Student: One alanine stands out on this target, a YCII-related domain-containing protein from bacteria: it sits in a helix, yet its backbone hydrogen-bonds to a strand of the 66-residue minibinder.

The target sequence is: MKYFAATYTYGEQSLVDATRPAHREFIASQLSLGRIVGSGPYTDGTRALIILQLPDTATEADAAEVLDDDPYTVAGALAARDVHEWNPVTNIFS

The starting binder is: SGRRLVFQAEEDGARFRLVAFLEDGELRLDFTAENATPEEAEEHRRAYEAIVAANPESFERYARGQ

This is the structural model for those sequences.
Amino acid sequence: MKYFAATYTYGEQSLVDATRPAHREFIASQLSLGRIVGSGPYTDGTRALIILQLPDTATEADAAEVLDDDPYTVAGALAARDVHEWNPVTNIFS
Amino acid sequence: SGRRLVFQAEEDGARFRLVAFLEDGELRLDFTAENATPEEAEEHRRAYEAIVAANPESFERYARGQ
Repeated sequence: MKYFAATYTYGEQSLVDATRPAHREFIASQLSLGRIVGSGPYTDGTRALIILQLPDTATEADAAEVLDDDPYTVAGALAARDVHEWNPVTNIFS
Repeated sequence: SGRRLVFQAEEDGARFRLVAFLEDGELRLDFTAENATPEEAEEHRRAYEAIVAANPESFERYARGQ
């Protein structure tokens, strides 16, 4: 499996708040499919971390494509989204 | 099968909800408000509709389920 770390930077707060329930449904769906294995906001309230687990053939573009279906992306609720392949040297996800 | 995208908010006991979905292949929006003044309801409705109107193809694609 390959792992990817995505950092969301929240945009307009009222839009983020309004979209969060749909976003949580998306996260739950991706968790059930085994594509997202961890997610949550940073305690600073301005960002979130999403951890993806994809097949060994996956690229960062494949991870980004999964996240393009996130209601936050659809509604334009994020100021920024960064996605990078991540090597979980210590790993409890598998 | 299609999906529903829901915007929702709660303020001081008032609840606001907009649902985007496909009906007969067309994007439809259903807005409701509970325990809100007409002015609060209209303000939220306009804001949510403006978000959908800014990128209708993205909402349509989501509602279709890809």

What surrounds that alanine?

Tutor: That is target A18. Every structure and binding outcome here comes from computation rather than experiment. The site is mostly helical, with L15, A18, T19, P21 and A22 in one stretch and D69, P71, V74 and A75 in another.

On the binder's first strand, Q8 makes that backbone bond and touches target P21, F7 rests on A18, T19 and A75, and L5 meets P71 and V74. From the binder's helix, Y48 reaches target A18, I51 lies against L15 and A75, and S58, F59 and Y62 gather around V74. Binder R3, in a loop, forms a salt bridge with target D69.

Student: The starting design is the current lead, then. What does Q8E do?

Tutor: Predicted affinity is essentially unchanged, so the swap is not kept. Glutamate loses the contact with target P21 but retains the bond to A18, which uses only main-chain atoms.

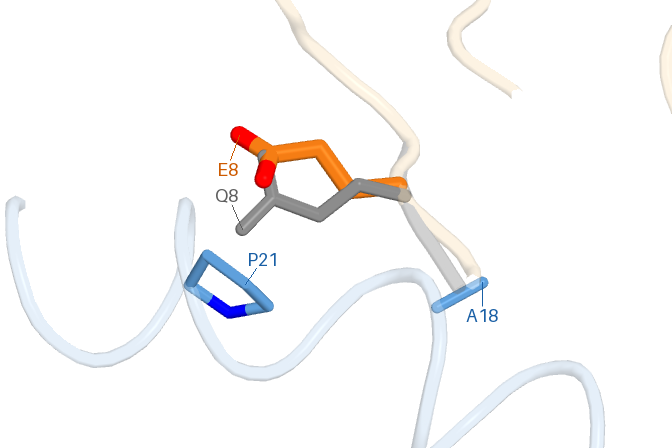
Q8E beside target A18 and P21, with the old side chain gray, the new one orange and target residues blue. Throughout, dashed lines are the polar contacts of just the one model drawn; the text goes by what most predictions agree on, which may be fewer bonds.

Student: How about Y48N+F59L?

Tutor: That is a predicted loss. Binder Y48 covers target A18 and F59 covers V74 and A75; with both rings replaced by smaller groups, the binder has no reliable placement. Less nonpolar coverage may be responsible, but neither swap is isolated.

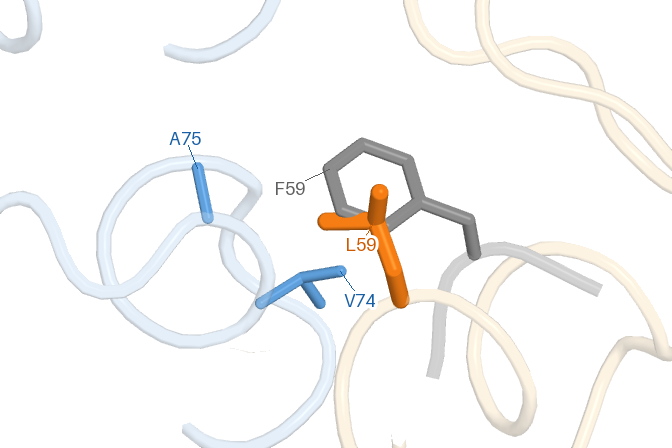
F59L with target V74 and A75.

Student: What happens with L5P+F7Y+F59G?

Tutor: The trio is expected to reduce affinity. All three positions ordinarily make nonpolar contacts, and the variant's docking is uncertain. Proline removes a strand's backbone NH, tyrosine adds a polar hydroxyl, and glycine can loosen a helix, so any could contribute.

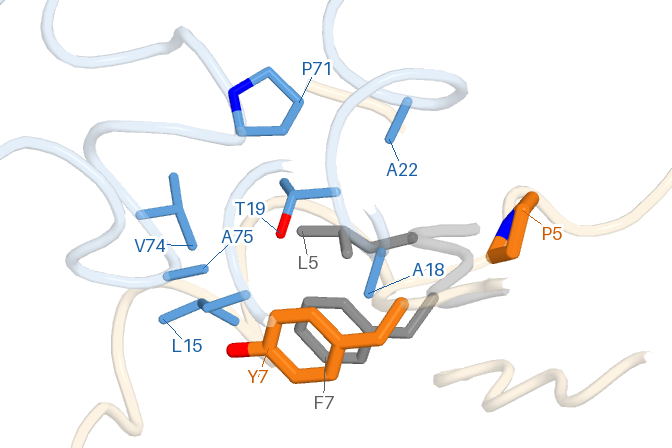
F7Y and L5P laid onto the earlier design's pose, near target A18, T19, P71, V74 and A75.

Student: And F7I+S58L?

Tutor: A predicted loss, with no dependable pose. Isoleucine may not span target A18, T19 and A75 as the flat ring does, while leucine may crowd V74 where the small serine fits.

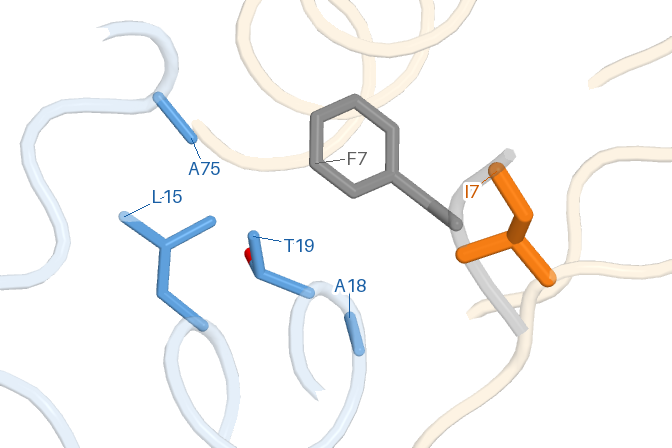
F7I among target L15, A18, T19 and A75.

Student: What does V6L do by itself?

Tutor: It is expected to reduce affinity. Binder V6, on the first strand, only grazes target A18 and A22, so its contacts do not explain why leucine leaves the docking unsettled.

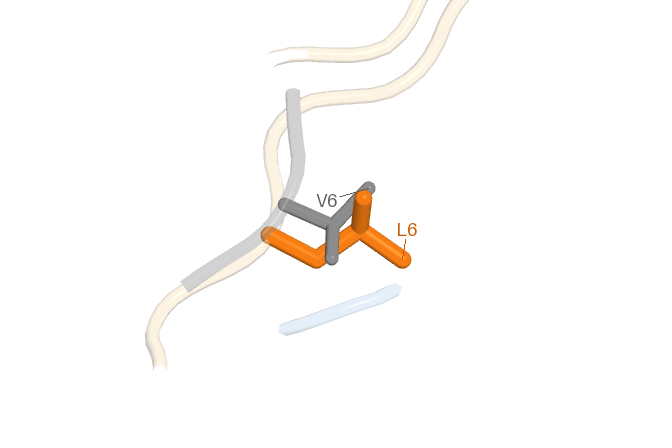
V6L, with no target residue close enough to be drawn.

Student: How does the trial of F7S+Y62E go?

Tutor: It brings a predicted loss, and the complex becomes uncertain. The binder gives up one ring against target A18, T19 and A75 and another against P71 and V74. Serine and glutamate are probably poor partners for such a largely nonpolar surface.

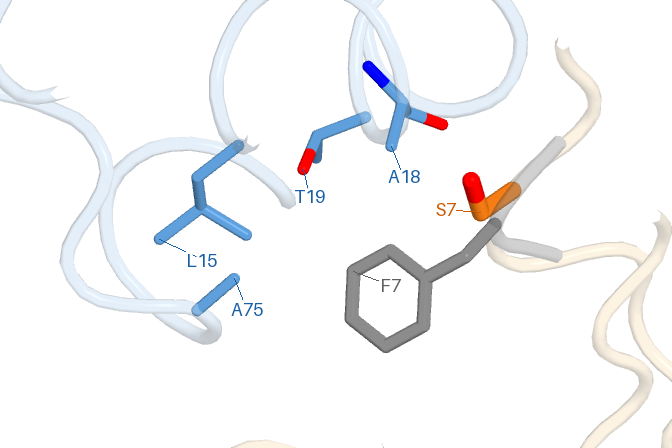
F7S superimposed on the earlier design's pose, with target L15, A18, T19 and A75.

Student: What about Q8I+F59W?

Tutor: Together they are expected to reduce affinity. Isoleucine could in principle keep the backbone bond to target A18, whereas tryptophan may be too bulky beside V74 and A75. Without a trustworthy pose or separate swaps, that remains a guess.

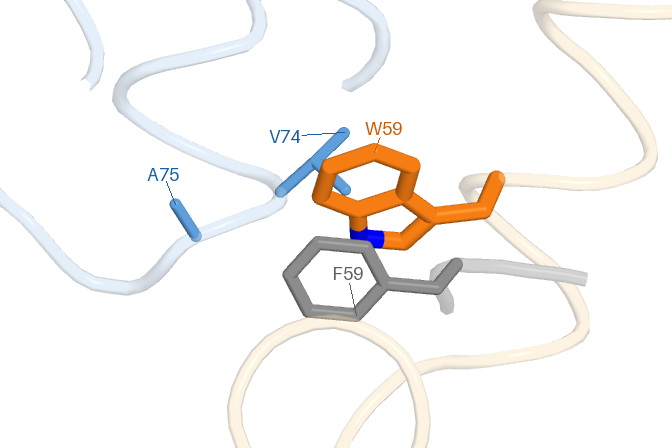
F59W next to target V74 and A75.

Student: And F59V alone?

Tutor: A large predicted gain makes this the current lead. Phenylalanine lies against target V74 and A75, while valine merely brushes V74. Elsewhere, though, binder N55 now nestles against target A75 and hydrogen-bonds to its backbone, and binder F7 extends to target L15. Binder L5 gives up its contact with V74. A smaller side chain plausibly lets the neighbors settle more favorably, so a swap should be judged across the whole interface.

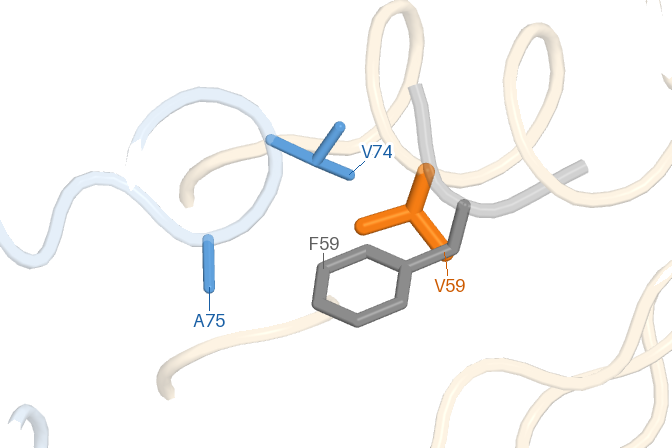
F59V next to target V74 and A75.

Student: Building on that, what does V6P+Q66N do?

Tutor: The result is a large predicted loss. Proline turns the light contacts of binder V6 into firmer packing against target A22, and position 66, the binder's tail, has no lasting contact either way. Proline can distort a strand, but the contacts do not account for this outcome.

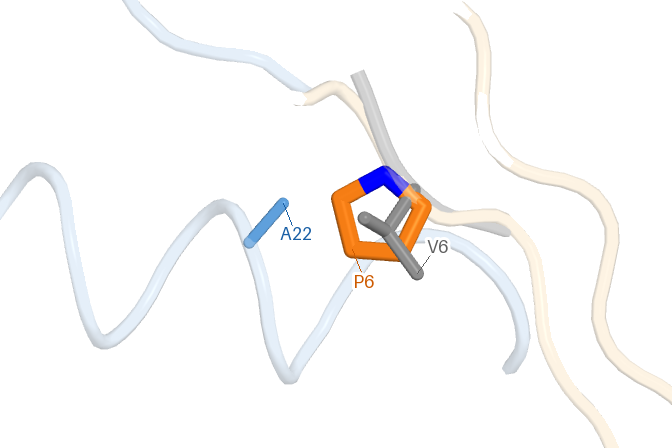
V6P beside target A22.

Student: What about V6P+Q8E+Q66N?

Tutor: This combination is expected to enhance affinity, and all three swaps join F59V in the current lead. Binder P6 rests on target A22, N66 skims D69, and E8 keeps both the A18 bond and the P21 contact. Only Q8E separates this from the previous trial, yet it is neutral in the starting design. Its effect seems to depend on the surrounding sequence, in a way the contacts leave unexplained.

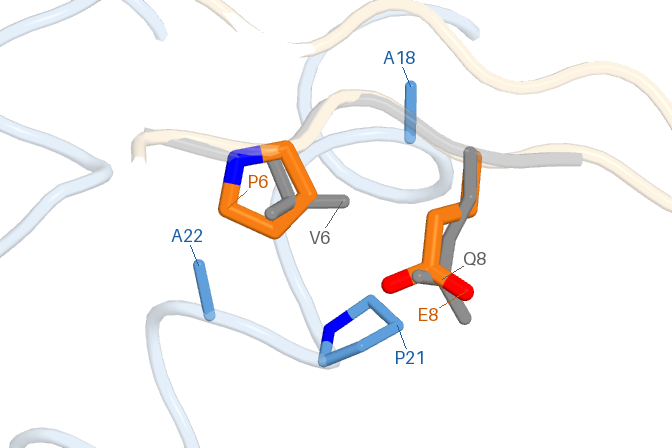
Q8E and V6P with target A18, P21 and A22.

Student: How does E8V+P56R fare?

Tutor: It yields a predicted gain and becomes the current lead. Binder V8 preserves the bond to target A18 and the packing against P21. Valine favors strands and may suit that nonpolar ring. Position 56 makes no persistent target contact before or after, though removing proline could affect the binder's helix. Either swap might deserve the credit.

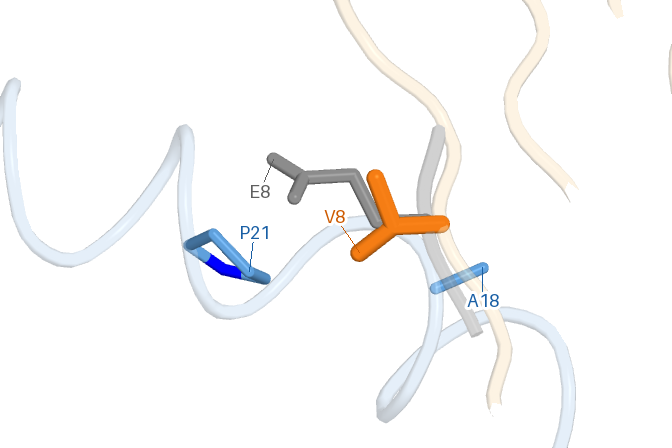
E8V alongside target A18 and P21.

Student: And V8F?

Tutor: That swap is expected to reduce affinity, so valine stays. The contacts with target A18 and P21 survive, but binder I51 loses its packing against A75. The larger ring may shift the binder enough to disturb another part of the interface.

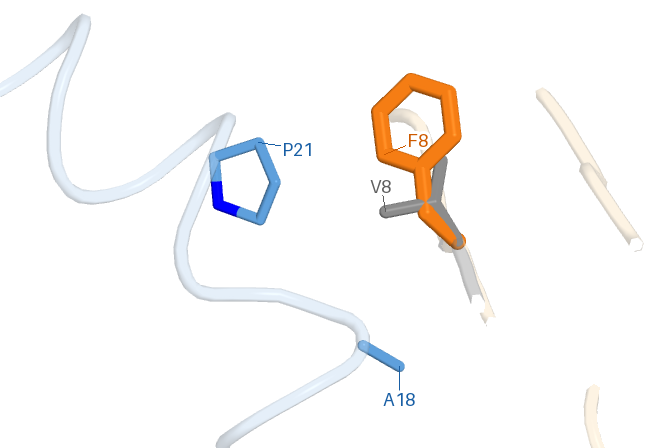
V8F alongside target A18 and P21.

Student: What comes of R3K+L5Y+Y48H?

Tutor: A large predicted loss, without a convincing bound arrangement. In the current lead these residues meet target D69, P71 and A18, respectively. Lysine keeps the charge but lacks arginine's forked hydrogen-bonding group, tyrosine is bulkier than leucine, and histidine offers a smaller, more polar ring than tyrosine. Their effects cannot be separated.

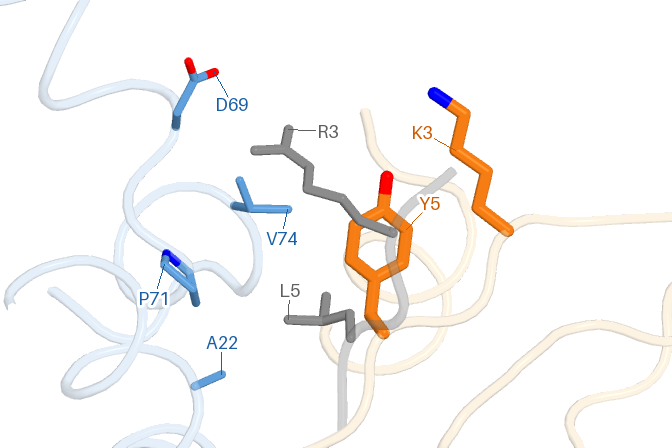
L5Y and R3K near target A22, D69, P71 and V74.

Student: How about N55D+S58I?

Tutor: The pair is expected to reduce affinity sharply. In the current lead, binder N55 and S58 hydrogen-bond to the backbone of target A75 and V74, respectively. Aspartate and isoleucine side chains cannot ordinarily donate a hydrogen bond to a backbone carbonyl, which may explain why no clear pose emerges.

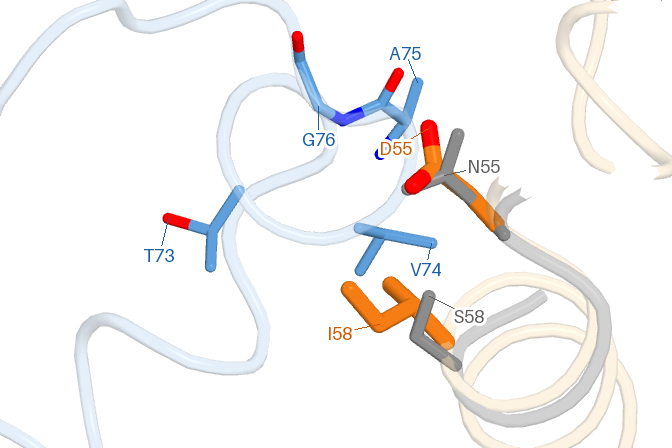
N55D and S58I laid onto the earlier design's pose, by target T73, V74, A75 and G76.

Student: What does N66S change?

Tutor: Predicted affinity holds about level, and the current lead keeps asparagine. The faint contact with target D69 disappears, suggesting that it contributes little.

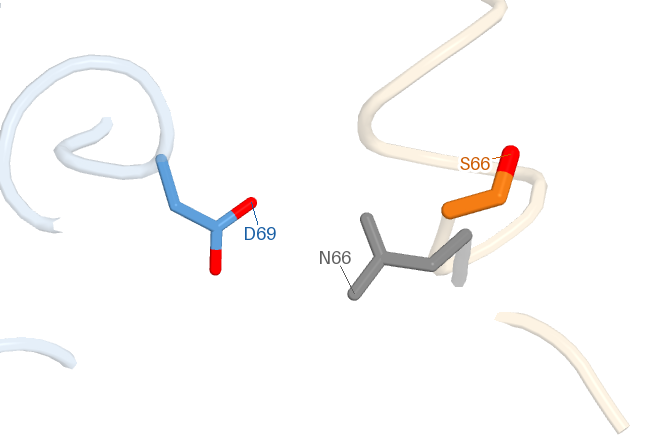
N66S with target D69.

Student: And R3F+N55S?

Tutor: Here the predicted loss is large, and the binder's placement is doubtful. Phenylalanine cannot form the salt bridge with target D69, and serine may be too short to reach the A75 backbone as asparagine does.

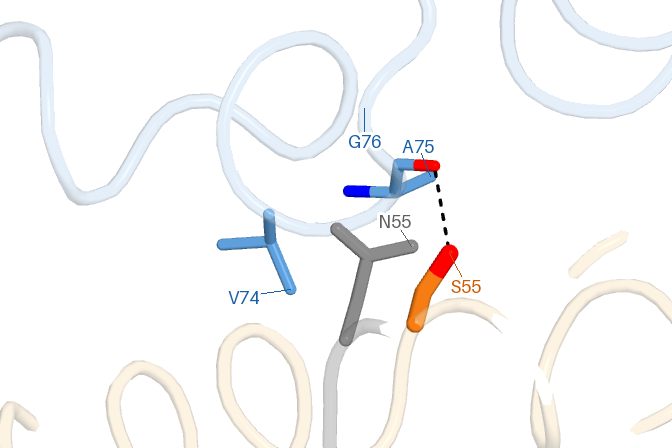
N55S near target V74, A75 and G76.

Student: What happens with I51Y+N55W?

Tutor: These swaps are expected to reduce affinity greatly. Binder I51 fits against target L15 and A75, with N55 also bonded to A75. Two large rings probably overcrowd that space, although the modelled complex is too uncertain to confirm it.

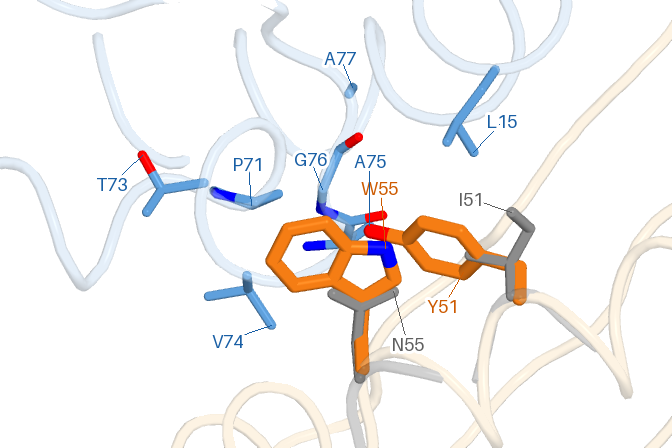
I51Y and N55W superimposed on the earlier design's pose, with target residues including L15, V74, A75 and G76.

Student: And F7S on its own?

Tutor: It causes a large predicted loss and leaves no reliable pose. Binder F7 touches target L15, A18, T19 and A75, linking both stretches of the site, and serine presumably cannot bridge them. Unlike the earlier combinations, this trial isolates the position.

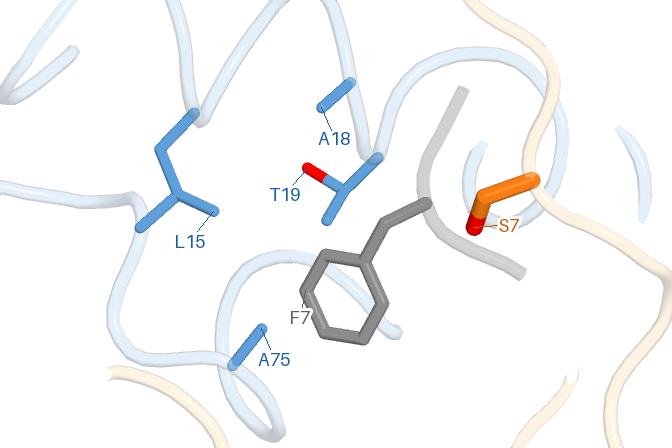
F7S laid onto the earlier design's pose, among target L15, A18, T19 and A75.

Student: Which design ranks highest overall?

Tutor: The one carrying V6P+Q8V+P56R+F59V+Q66N, which shows a large predicted gain over the start and a confidently modelled interface.

Its sequence is: SGRRLPFVAEEDGARFRLVAFLEDGELRLDFTAENATPEEAEEHRRAYEAIVAANRESVERYARGN

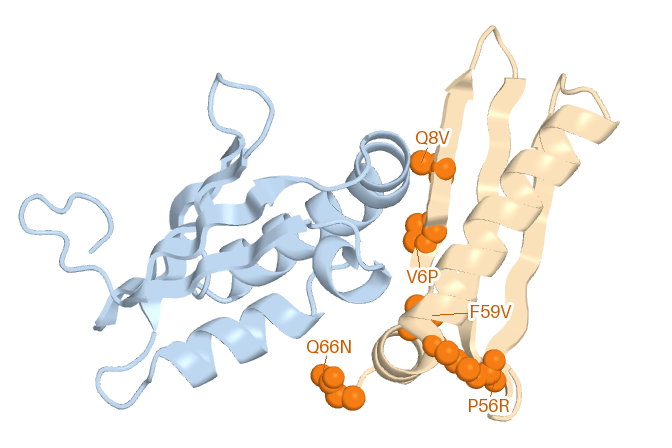
The whole final complex, with the target pale blue, the binder pale orange and side chains that differ from the start as orange spheres.

Student: So what does this target want from a binder?

Tutor: The predictions favor closely fitted nonpolar packing, supported by a few polar bonds. On the binder's strand, that means phenylalanine at position 7 to span the site, and a compact valine at 8, beside target P21, with its backbone bonded to A18. Binder L5 and Y62 cover target P71, Y62 also meets V74, Y48 covers A18, and I51 lies against L15 and A75.

The favored polar groups are binder R3, paired with target D69, and the small hydrogen-bond donors N55 and S58, facing the backbone of A75 and V74. Those three, like L5, Y48, I51 and Y62, are only changed in combinations, so their individual importance is less certain. At binder position 59, a single swap clearly favors valine over phenylalanine, while proline at 6 appears in an improved design only alongside a change at 8.

The predictions argue against shrinking binder F7 to serine, placing leucine at 6 or phenylalanine at 8, giving up the salt bridge and hydrogen-bond donors, or adding bulk around target V74 and A75.